How can a small protein hold on to a surface that is partly oily and partly polar? This site, on the bifunctional protein GlmU from Rhodobacterales, posed that problem. Exposed phenylalanine, proline and leucine side chains lay among histidines and charged loops, so a binder had to cover the nonpolar patch without stranding the polar groups around it.

The target sequence was: MIAAMVFAAGLGTRMRPLTCDRPKALVRVAGRALIDHALDQVAGADPIVVNAHHFAPLLAGHLASRDVKVLHENPLLETGGGLRNALPHLGAGPVLTMNSDSAWTGPRARDTLLAAWDGDRMEGLMLMVPPARAVGRGGQRFRMDADGRLAPDDAGLIATGVGIFRTEGLLADPRQVFSLRDLWFDMLDRGRLHGVEHPGRWADVGSPDAIAPAEAMLAATP

The starting binder, 65 residues long, was: MSKIEISDDQLIEYLKQMIKIIEDKGSSIDKEILEEFKKFFKNYLENSDNTNSELIKLIKKLMKL

Co-folded model of the target and the binder:
Amino acid sequence: MIAAMVFAAGLGTRMRPLTCDRPKALVRVAGRALIDHALDQVAGADPIVVNAHHFAPLLAGHLASRDVKVLHENPLLETGGGLRNALPHLGAGPVLTMNSDSAWTGPRARDTLLAAWDGDRMEGLMLMVPPARAVGRGGQRFRMDADGRLAPDDAGLIATGVGIFRTEGLLADPRQVFSLRDLWFDMLDRGRLHGVEHPGRWADVGSPDAIAPAEAMLAATP
Amino acid sequence: MSKIEISDDQLIEYLKQMIKIIEDKGSSIDKEILEEFKKFFKNYLENSDNTNSELIKLIKKLMKL
Repeated sequence: MIAAMVFAAGLGTRMRPLTCDRPKALVRVAGRALIDHALDQVAGADPIVVNAHHFAPLLAGHLASRDVKVLHENPLLETGGGLRNALPHLGAGPVLTMNSDSAWTGPRARDTLLAAWDGDRMEGLMLMVPPARAVGRGGQRFRMDADGRLAPDDAGLIATGVGIFRTEGLLADPRQVFSLRDLWFDMLDRGRLHGVEHPGRWADVGSPDAIAPAEAMLAATP
Repeated sequence: MSKIEISDDQLIEYLKQMIKIIEDKGSSIDKEILEEFKKFFKNYLENSDNTNSELIKLIKKLMKL
């Protein structure tokens, strides 16, 4: 059983006006809240932890019938700080991290990541998508070598931010508020960050105008 | 499952924020969002020994909307 962290504490400023009365995680895509799309991708993880800030009671209420732990953040901690804050609930092993702003086709992210995970070879494993199968702006770009190690490459695959990561590097960081990217780049610099390609499609739902393309992506799937 | 832990001051702020939105939007409020917010605070009252008078007053106001 792998533990999962689902990030849902952001203010969702780019999703305004849809986030004026709800957290981004509760914005609907194809009739379902973004958090529910995310929970599908990590189904079978145990425990599942979700952080919350913007309209936290709404998110907690939505999740009340789910077997998940919801952690309130105040102040906001960003993804690195949020993950470290959640470690007492996640345990000491590698953690699957998931964002609550995406839509997916193909196999579950959990299943793809677990099939490729090898703790002897890697400290982190990032789920990657070629641009041809991505909708929206995407993230940082990397090439993968033959062994799966990542290196920065503006023409490479898109990093979804979803992956499995060892968390020991978070314990010594003195900062309260920081990005999980700091952990990724430390692993990258030591040759310990790997990637695996997502076989399906991925939509980055970062703004209201990304909703219709994400819905079109979902409707085109057999 | 474990209850989310939110301070009284922050719960008061969430309630004031949502009550204002409900009052401003009237019948155009998303009913599912309103019901989810009410559900959280109904469960909170049923499972809390909290005696903060402002918080309880605001929850009761919410339930009437």

Two binder helices lay across the target's Phe55, Pro57 and Leu58, while the binder's N-terminal loop met the strand carrying target His72. Each design was made from the best one so far, called the parent, and compared with it. All structures and verdicts here came from computation, and no affinity was measured.

## Design 1: positions 6, 36 and 37

We began with tyrosine in place of Ile6, glutamine in place of Glu36 and leucine in place of Phe37. Ile6 had rested against target Pro57 and His72, Glu36 had hydrogen-bonded to the backbone of target His62, and Phe37 had covered target Pro57 and Leu58.

The combination was predicted to impair binding severely. No reliable bound arrangement emerged, and the blame could not be divided among the substitutions.

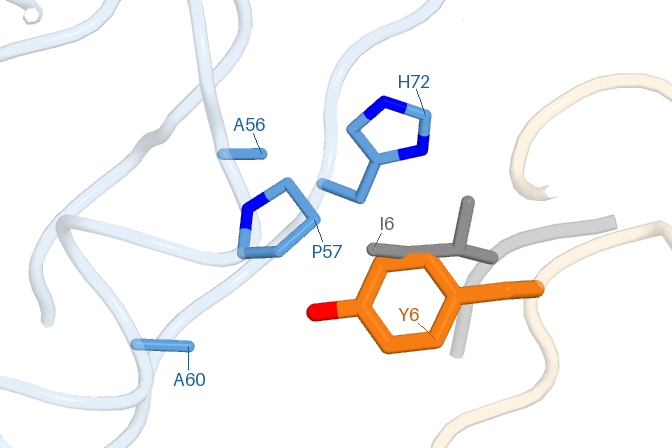
Tyrosine (orange) in place of binder Ile6 (gray), overlaid on the parent's pose, with target Ala56, Pro57, Ala60 and His72 in blue. Dashes in these pictures mark polar contacts in a single prediction; the text follows the consensus of the predictions, so the two can differ.

## Design 2: position 6

Here glutamine stood in place of Ile6, the loop residue lying against target Pro57 and His72.

Predicted binding was sharply reduced, and the binder could not be placed with confidence. A flexible, polar amide was probably a poor substitute for compact hydrocarbon against those rings.

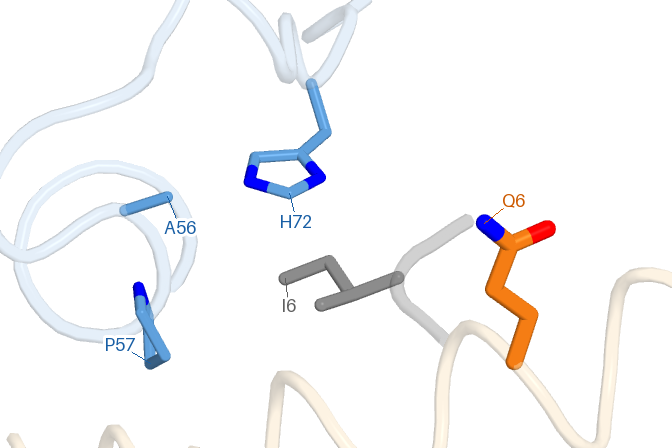
Glutamine in place of binder Ile6, overlaid on the parent's pose near target Ala56, Pro57 and His72.

## Design 3: position 18

This design put leucine in place of Met18, which reached from the first helix to target Phe55 and Leu58.

It was predicted to bind much worse, with no dependable pose. Both side chains are hydrophobic, so shape was the likelier issue: unbranched methionine can bend into spaces that leucine cannot.

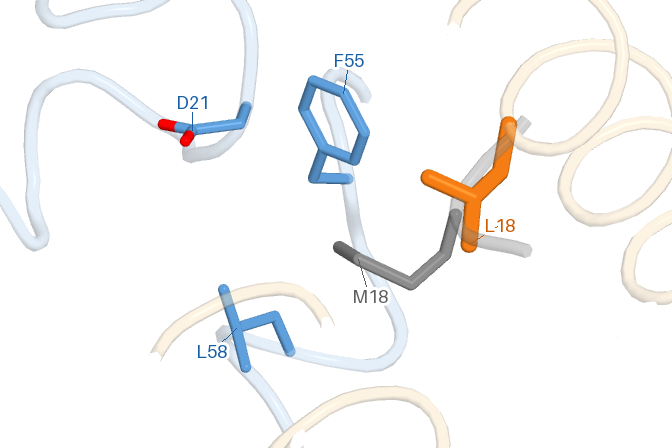
Leucine in place of binder Met18, with target Asp21, Phe55 and Leu58.

## Design 4: positions 5, 11 and 25

Next came lysine in place of Glu5, isoleucine in place of Leu11 and tyrosine in place of Lys25. Glu5 had only grazed target His72, Leu11 had no lasting target contact, and Lys25 had formed a salt bridge with target Asp21.

The set was computed to be highly unfavorable, and the binder's position became uncertain. Tyrosine could not supply the charge for that bridge, but either of the other substitutions might also have mattered.

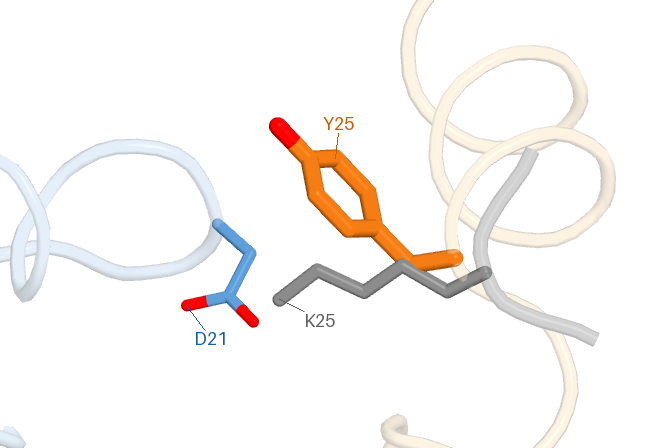
Tyrosine in place of binder Lys25, overlaid on the parent's pose beside target Asp21.

## Design 5: positions 11, 32 and 40

This design carried aspartate in place of Leu11, lysine in place of Glu32 and tyrosine in place of Phe40. Leu11 had no regular target partner, Glu32 had paired with target Arg28, and Phe40 had lain against target Pro57 and Ala60.

Together they were predicted to diminish binding greatly, leaving no trustworthy pose. Lysine may have been repelled by the target arginine, and a charge at position 11 may have unsettled the binder's fold. Neither idea was tested alone.

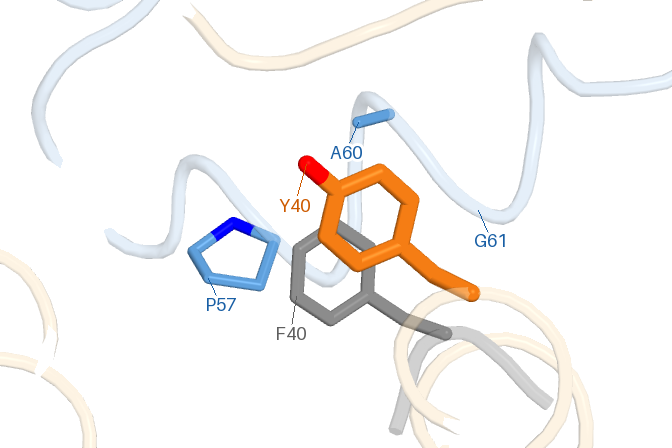
Tyrosine in place of binder Phe40, with target Pro57, Ala60 and Gly61.

## Design 6: positions 5, 11 and 37

Now we had tyrosine in place of Glu5, isoleucine in place of Leu11 and leucine in place of Phe37. Glu5 had brushed target His72, Leu11 had stayed clear of the interface, and Phe37 had spanned target Pro57 and Leu58.

Predicted binding was greatly reduced. Tyr5 did meet target Lys69, Leu71 and His89, and formed backbone hydrogen bonds with target Val70 and His72. But Leu37 kept only target Leu58, Ile11 merely skimmed target Pro57, and binder Gln17 lost target Phe55. Gains along the strand apparently did not offset a looser fit over the nonpolar patch.

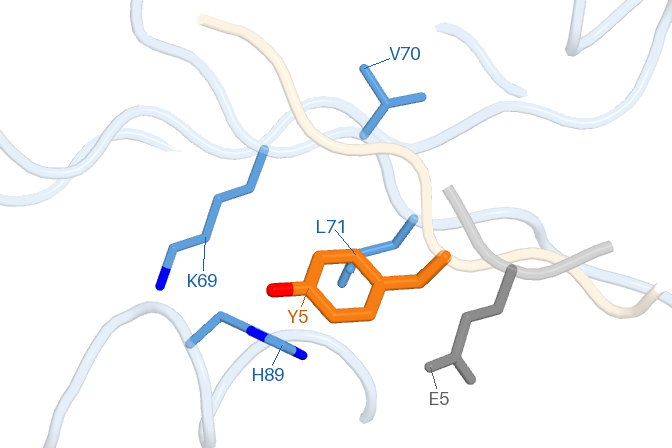
Tyrosine in place of binder Glu5, with target Lys69, Val70, Leu71 and His89.

## Design 7: position 17

The single substitution here was glutamate in place of Gln17, which leaned on target Phe55.

Predicted binding was essentially unchanged, and the parent was retained. Glu17 made the same contact, which suggested that the similar shape mattered more than the added charge.

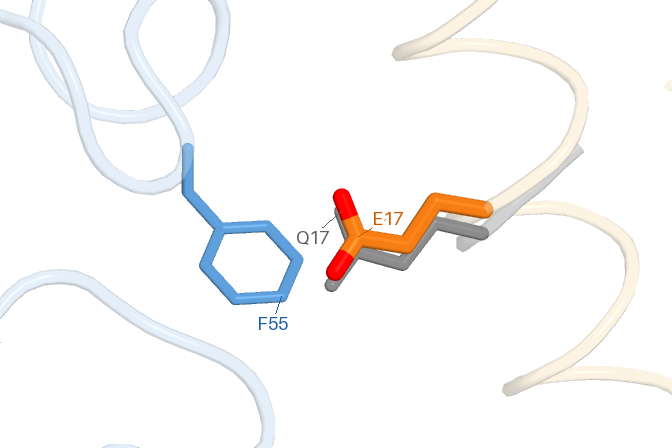
Glutamate in place of binder Gln17, beside target Phe55.

## Design 8: positions 14, 32 and 41

This design had phenylalanine in place of Tyr14, aspartate in place of Glu32 and leucine in place of Phe41. Tyr14 had nestled among target Phe55, Ala56, Pro57 and His72, hydrogen-bonding to His72 and the His53 backbone. Glu32 had bridged to target Arg28, and Phe41 had touched target Pro57.

These substitutions were predicted to impair binding markedly. Asp32 kept the salt bridge, but Leu41 lost steady contact. Phe14 lay against target Phe55, Pro57 and Leu58 without the tyrosine's hydrogen bonds, and binder Gln10 lost its bond to target Asn74. The missing hydroxyl was a plausible cause, though not an isolated one.

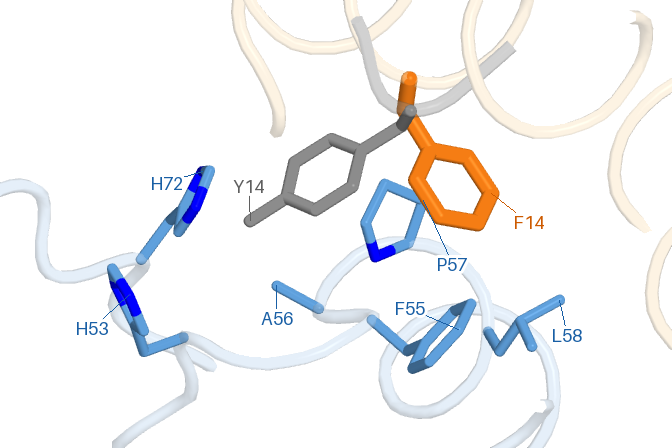
Phenylalanine in place of binder Tyr14, with target His53, Phe55, Ala56, Pro57, Leu58 and His72.

## Design 9: position 11

Isoleucine in place of Leu11 was now tried alone, at a position with no persistent target contact.

This design was predicted to bind worse. Ile11 also stayed off the target, while binder Gln10 switched its hydrogen bond from target Asn74 to His72. Branching near the backbone may have disturbed the helix, but the contacts gave no firm explanation.

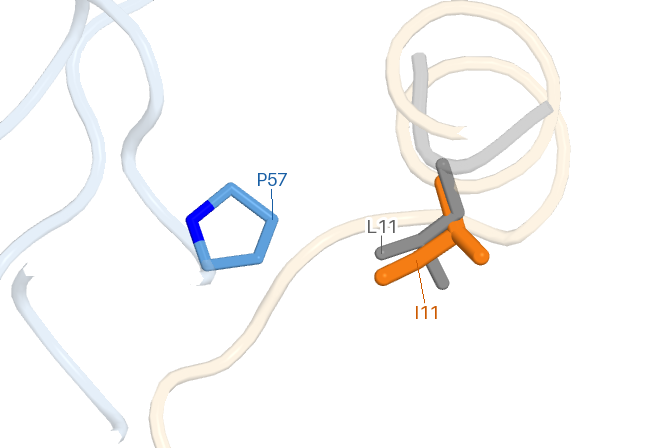
Isoleucine in place of binder Leu11, with target Pro57.

## Design 10: position 37

Here arginine stood in place of Phe37, whose ring in the second helix covered target Pro57 and Leu58.

The substitution was computed to be very unfavorable, and no convincing complex formed. Burying a charge against those nonpolar side chains would probably have been costly.

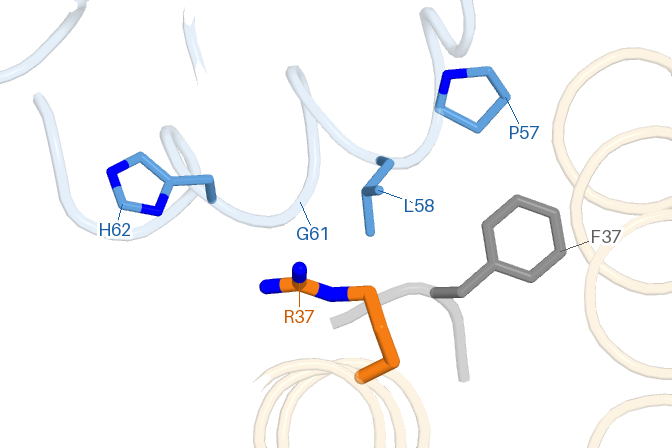
Arginine in place of binder Phe37, with target Pro57, Leu58, Gly61 and His62.

## Design 11: positions 14, 25 and 30

This design combined phenylalanine in place of Tyr14, histidine in place of Lys25 and glutamine in place of Asp30. Tyr14 had hydrogen-bonded to target His53 and His72, while Lys25 and Asp30 had formed salt bridges with target Asp21 and Arg22, respectively.

Predicted binding was drastically reduced, and the pose was unresolved. Removing a hydroxyl and charged groups together probably cost too much polar complementarity, although the individual shares remained unknown.

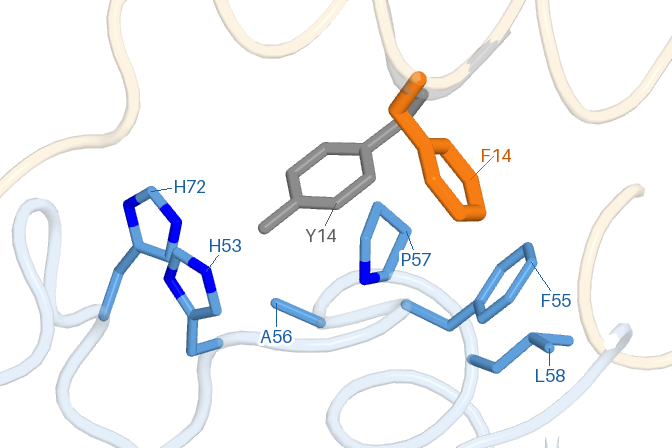
Phenylalanine in place of binder Tyr14, overlaid on the parent's pose near target His53, Phe55, Pro57 and His72.

## Design 12: positions 4, 25 and 37

Then came leucine in place of Ile4, methionine in place of Lys25 and leucine in place of Phe37. Ile4 had fitted against target Ala60, Val70, Leu71 and His72. Lys25 had paired with target Asp21, and Phe37 had covered target Pro57 and Leu58.

The design was predicted to bind far worse. Leu4 traded target Val70 and Leu71 for Ala56 and Pro57, Met25 scarcely reached target Asp21, and Leu37 lost target Pro57. Binder Gln10 also lost its bond to target Asn74. Any of these shifts could have contributed.

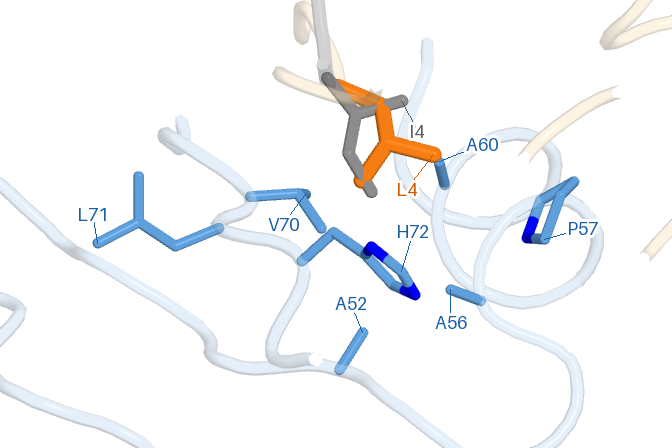
Leucine in place of binder Ile4, with target Ala56, Pro57, Ala60, Val70, Leu71 and His72.

## Design 13: position 10

This design put aspartate in place of Gln10, which touched target His72 and hydrogen-bonded to target Asn74.

The substitution was predicted to improve binding, and the design became the parent. Asp10 kept both interactions and also settled against target Asn74. A shorter side chain ending in a strong hydrogen-bond acceptor probably suited this polar edge.

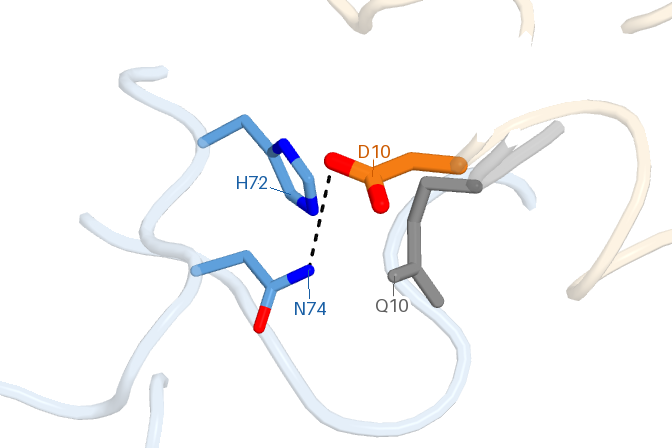
Aspartate in place of binder Gln10, with target His72 and Asn74.

## Design 14: positions 36, 40 and 65

Next we had aspartate in place of Glu36, tyrosine in place of Phe40 and phenylalanine in place of Leu65. In this parent, Glu36 only brushed target Leu58, Phe40 lay against target Pro57 and Ala60, and Leu65 had no stable target contact.

The combination was predicted to boost binding, so all three were carried forward with Asp10. Asp36 still grazed target Leu58, Tyr40 kept only target Pro57, and Phe65 stayed away from the interface. Binder Lys25 even lost its salt bridge. The contacts did not explain the gain, and no single substitution could be credited.

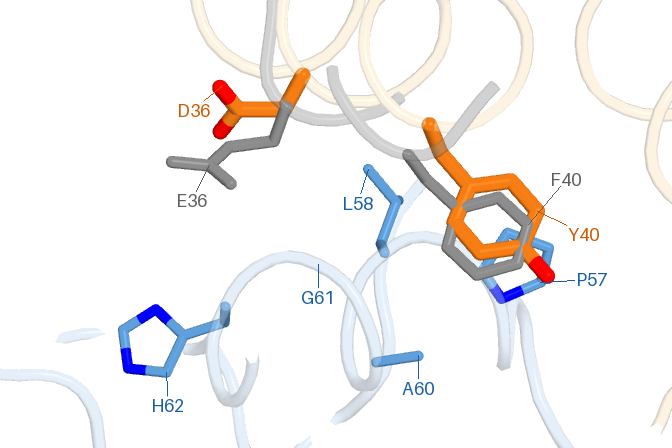
Tyrosine in place of binder Phe40 and aspartate in place of binder Glu36, with target Pro57, Leu58, Ala60, Gly61 and His62.

## Design 15: positions 2, 9 and 18

This design introduced arginine in place of Ser2, lysine in place of Asp9 and isoleucine in place of Met18. Ser2 had skimmed target Val68, Asp9 had no steady target partner, and Met18 had rested on target Phe55.

These were predicted to diminish binding steeply. Neither Arg2 nor Lys9 engaged the target, and Ile18 left target Phe55, only brushing Asp21. Binder Lys3 gained hydrogen bonds to the target backbone at Arg66 and Val70, but these apparently could not compensate.

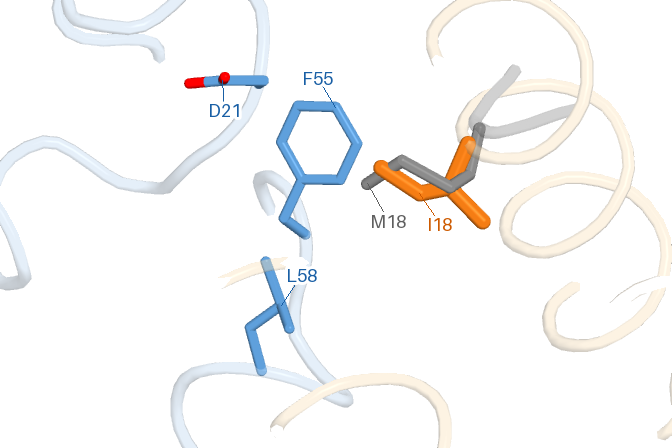
Isoleucine in place of binder Met18, with target Asp21, Phe55 and Leu58.

## Design 16: position 18

Isoleucine in place of Met18, the residue resting on target Phe55, was then examined by itself.

Predicted binding was reduced, though less than in design 15. Ile18 held no lasting target contact. As with leucine earlier, a branched side chain seemed unable to reproduce methionine's flexible reach.

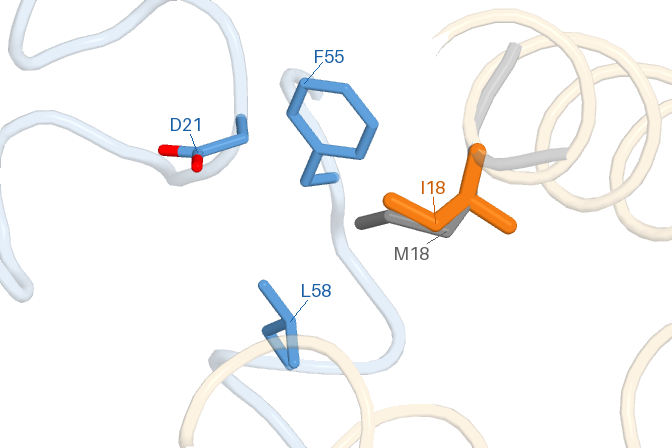
Isoleucine alone in place of binder Met18, near target Asp21, Phe55 and Leu58.

## Design 17: position 2

Here the only substitution was arginine in place of Ser2, which lightly touched target Val68.

The design was predicted to bind about as well as the parent, which was kept. Arg2 just grazed target Lys69, so this position was probably too peripheral to matter much.

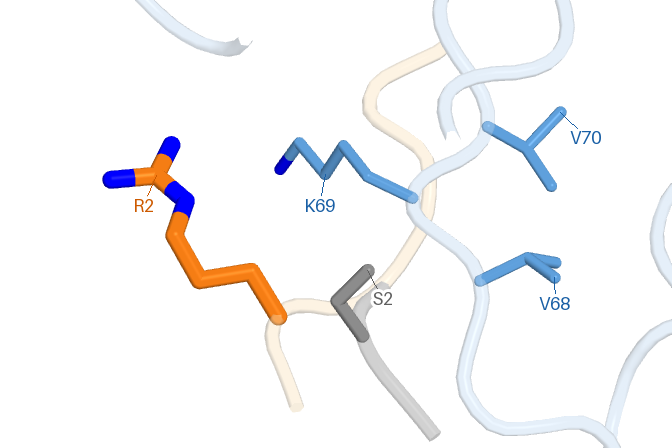
Arginine in place of binder Ser2, with target Val68, Lys69 and Val70.

## Design 18: positions 2, 20 and 37

This design had arginine in place of Ser2, serine in place of Lys20 and leucine in place of Phe37. Ser2 had brushed target Val68, Lys20 had no regular target contact, and Phe37 in this parent lay against target Phe55 and Leu58.

The set was predicted to impair binding. Arg2 and Ser20 stayed off the target, and Leu37 made only glancing contact with target Pro57 and Leu58. Binder Lys25 and Asp30 gained salt bridges to target Asp21 and Arg28, respectively. Since Arg2 alone had been neutral, the lost ring was the likeliest cause, although Ser20 could not be excluded.

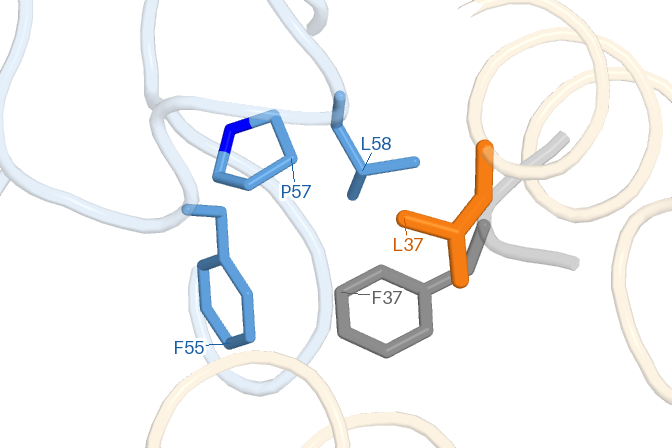
Leucine in place of binder Phe37, with target Phe55, Pro57 and Leu58.

## What the predictions favored

The best was design 14, carrying Asp10, Asp36, Tyr40 and Phe65. It was predicted to bind far better than the starting binder, with a confidently modelled interface.

Its sequence was: MSKIEISDDDLIEYLKQMIKIIEDKGSSIDKEILEDFKKYFKNYLENSDNTNSELIKLIKKLMKF

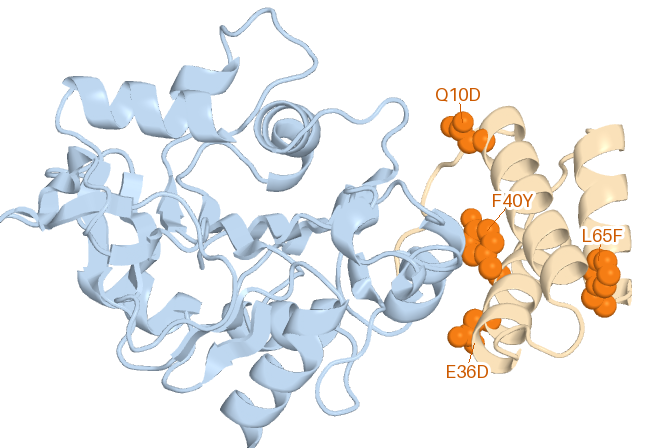
The final complex, with the target in pale blue, the binder in pale orange and the side chains that differ from the start as orange spheres.

The predictions favored close nonpolar coverage of target Phe55, Pro57 and Leu58. On the binder, that meant flexible methionine at 18 and aromatic rings at 37, 40 and 41, with the evidence for the rings coming mostly from combined substitutions. Isoleucines at binder positions 4 and 6 extended the coverage to target His72.

At the polar edge, they favored a short acceptor, binder Asp10, facing target Asn74. Binder Tyr14 joined the two kinds of surface, with its ring on the patch and its hydroxyl hydrogen-bonded. Binder Asp30 and Glu32 complemented target Arg22 and Arg28, whereas the Lys25 salt bridge appeared dispensable, and positions 2 and 17 tolerated the substitutions tried.

The choices to avoid on the binder were glutamine at 6, isoleucine at 11, branched residues at 18 and arginine at 37. Every design with phenylalanine at 14 or leucine at 37 also lost ground, though always alongside other substitutions. Overall, the predictions favored a snug fit over the central patch, and extra contacts at the rim did not make up for loosening it.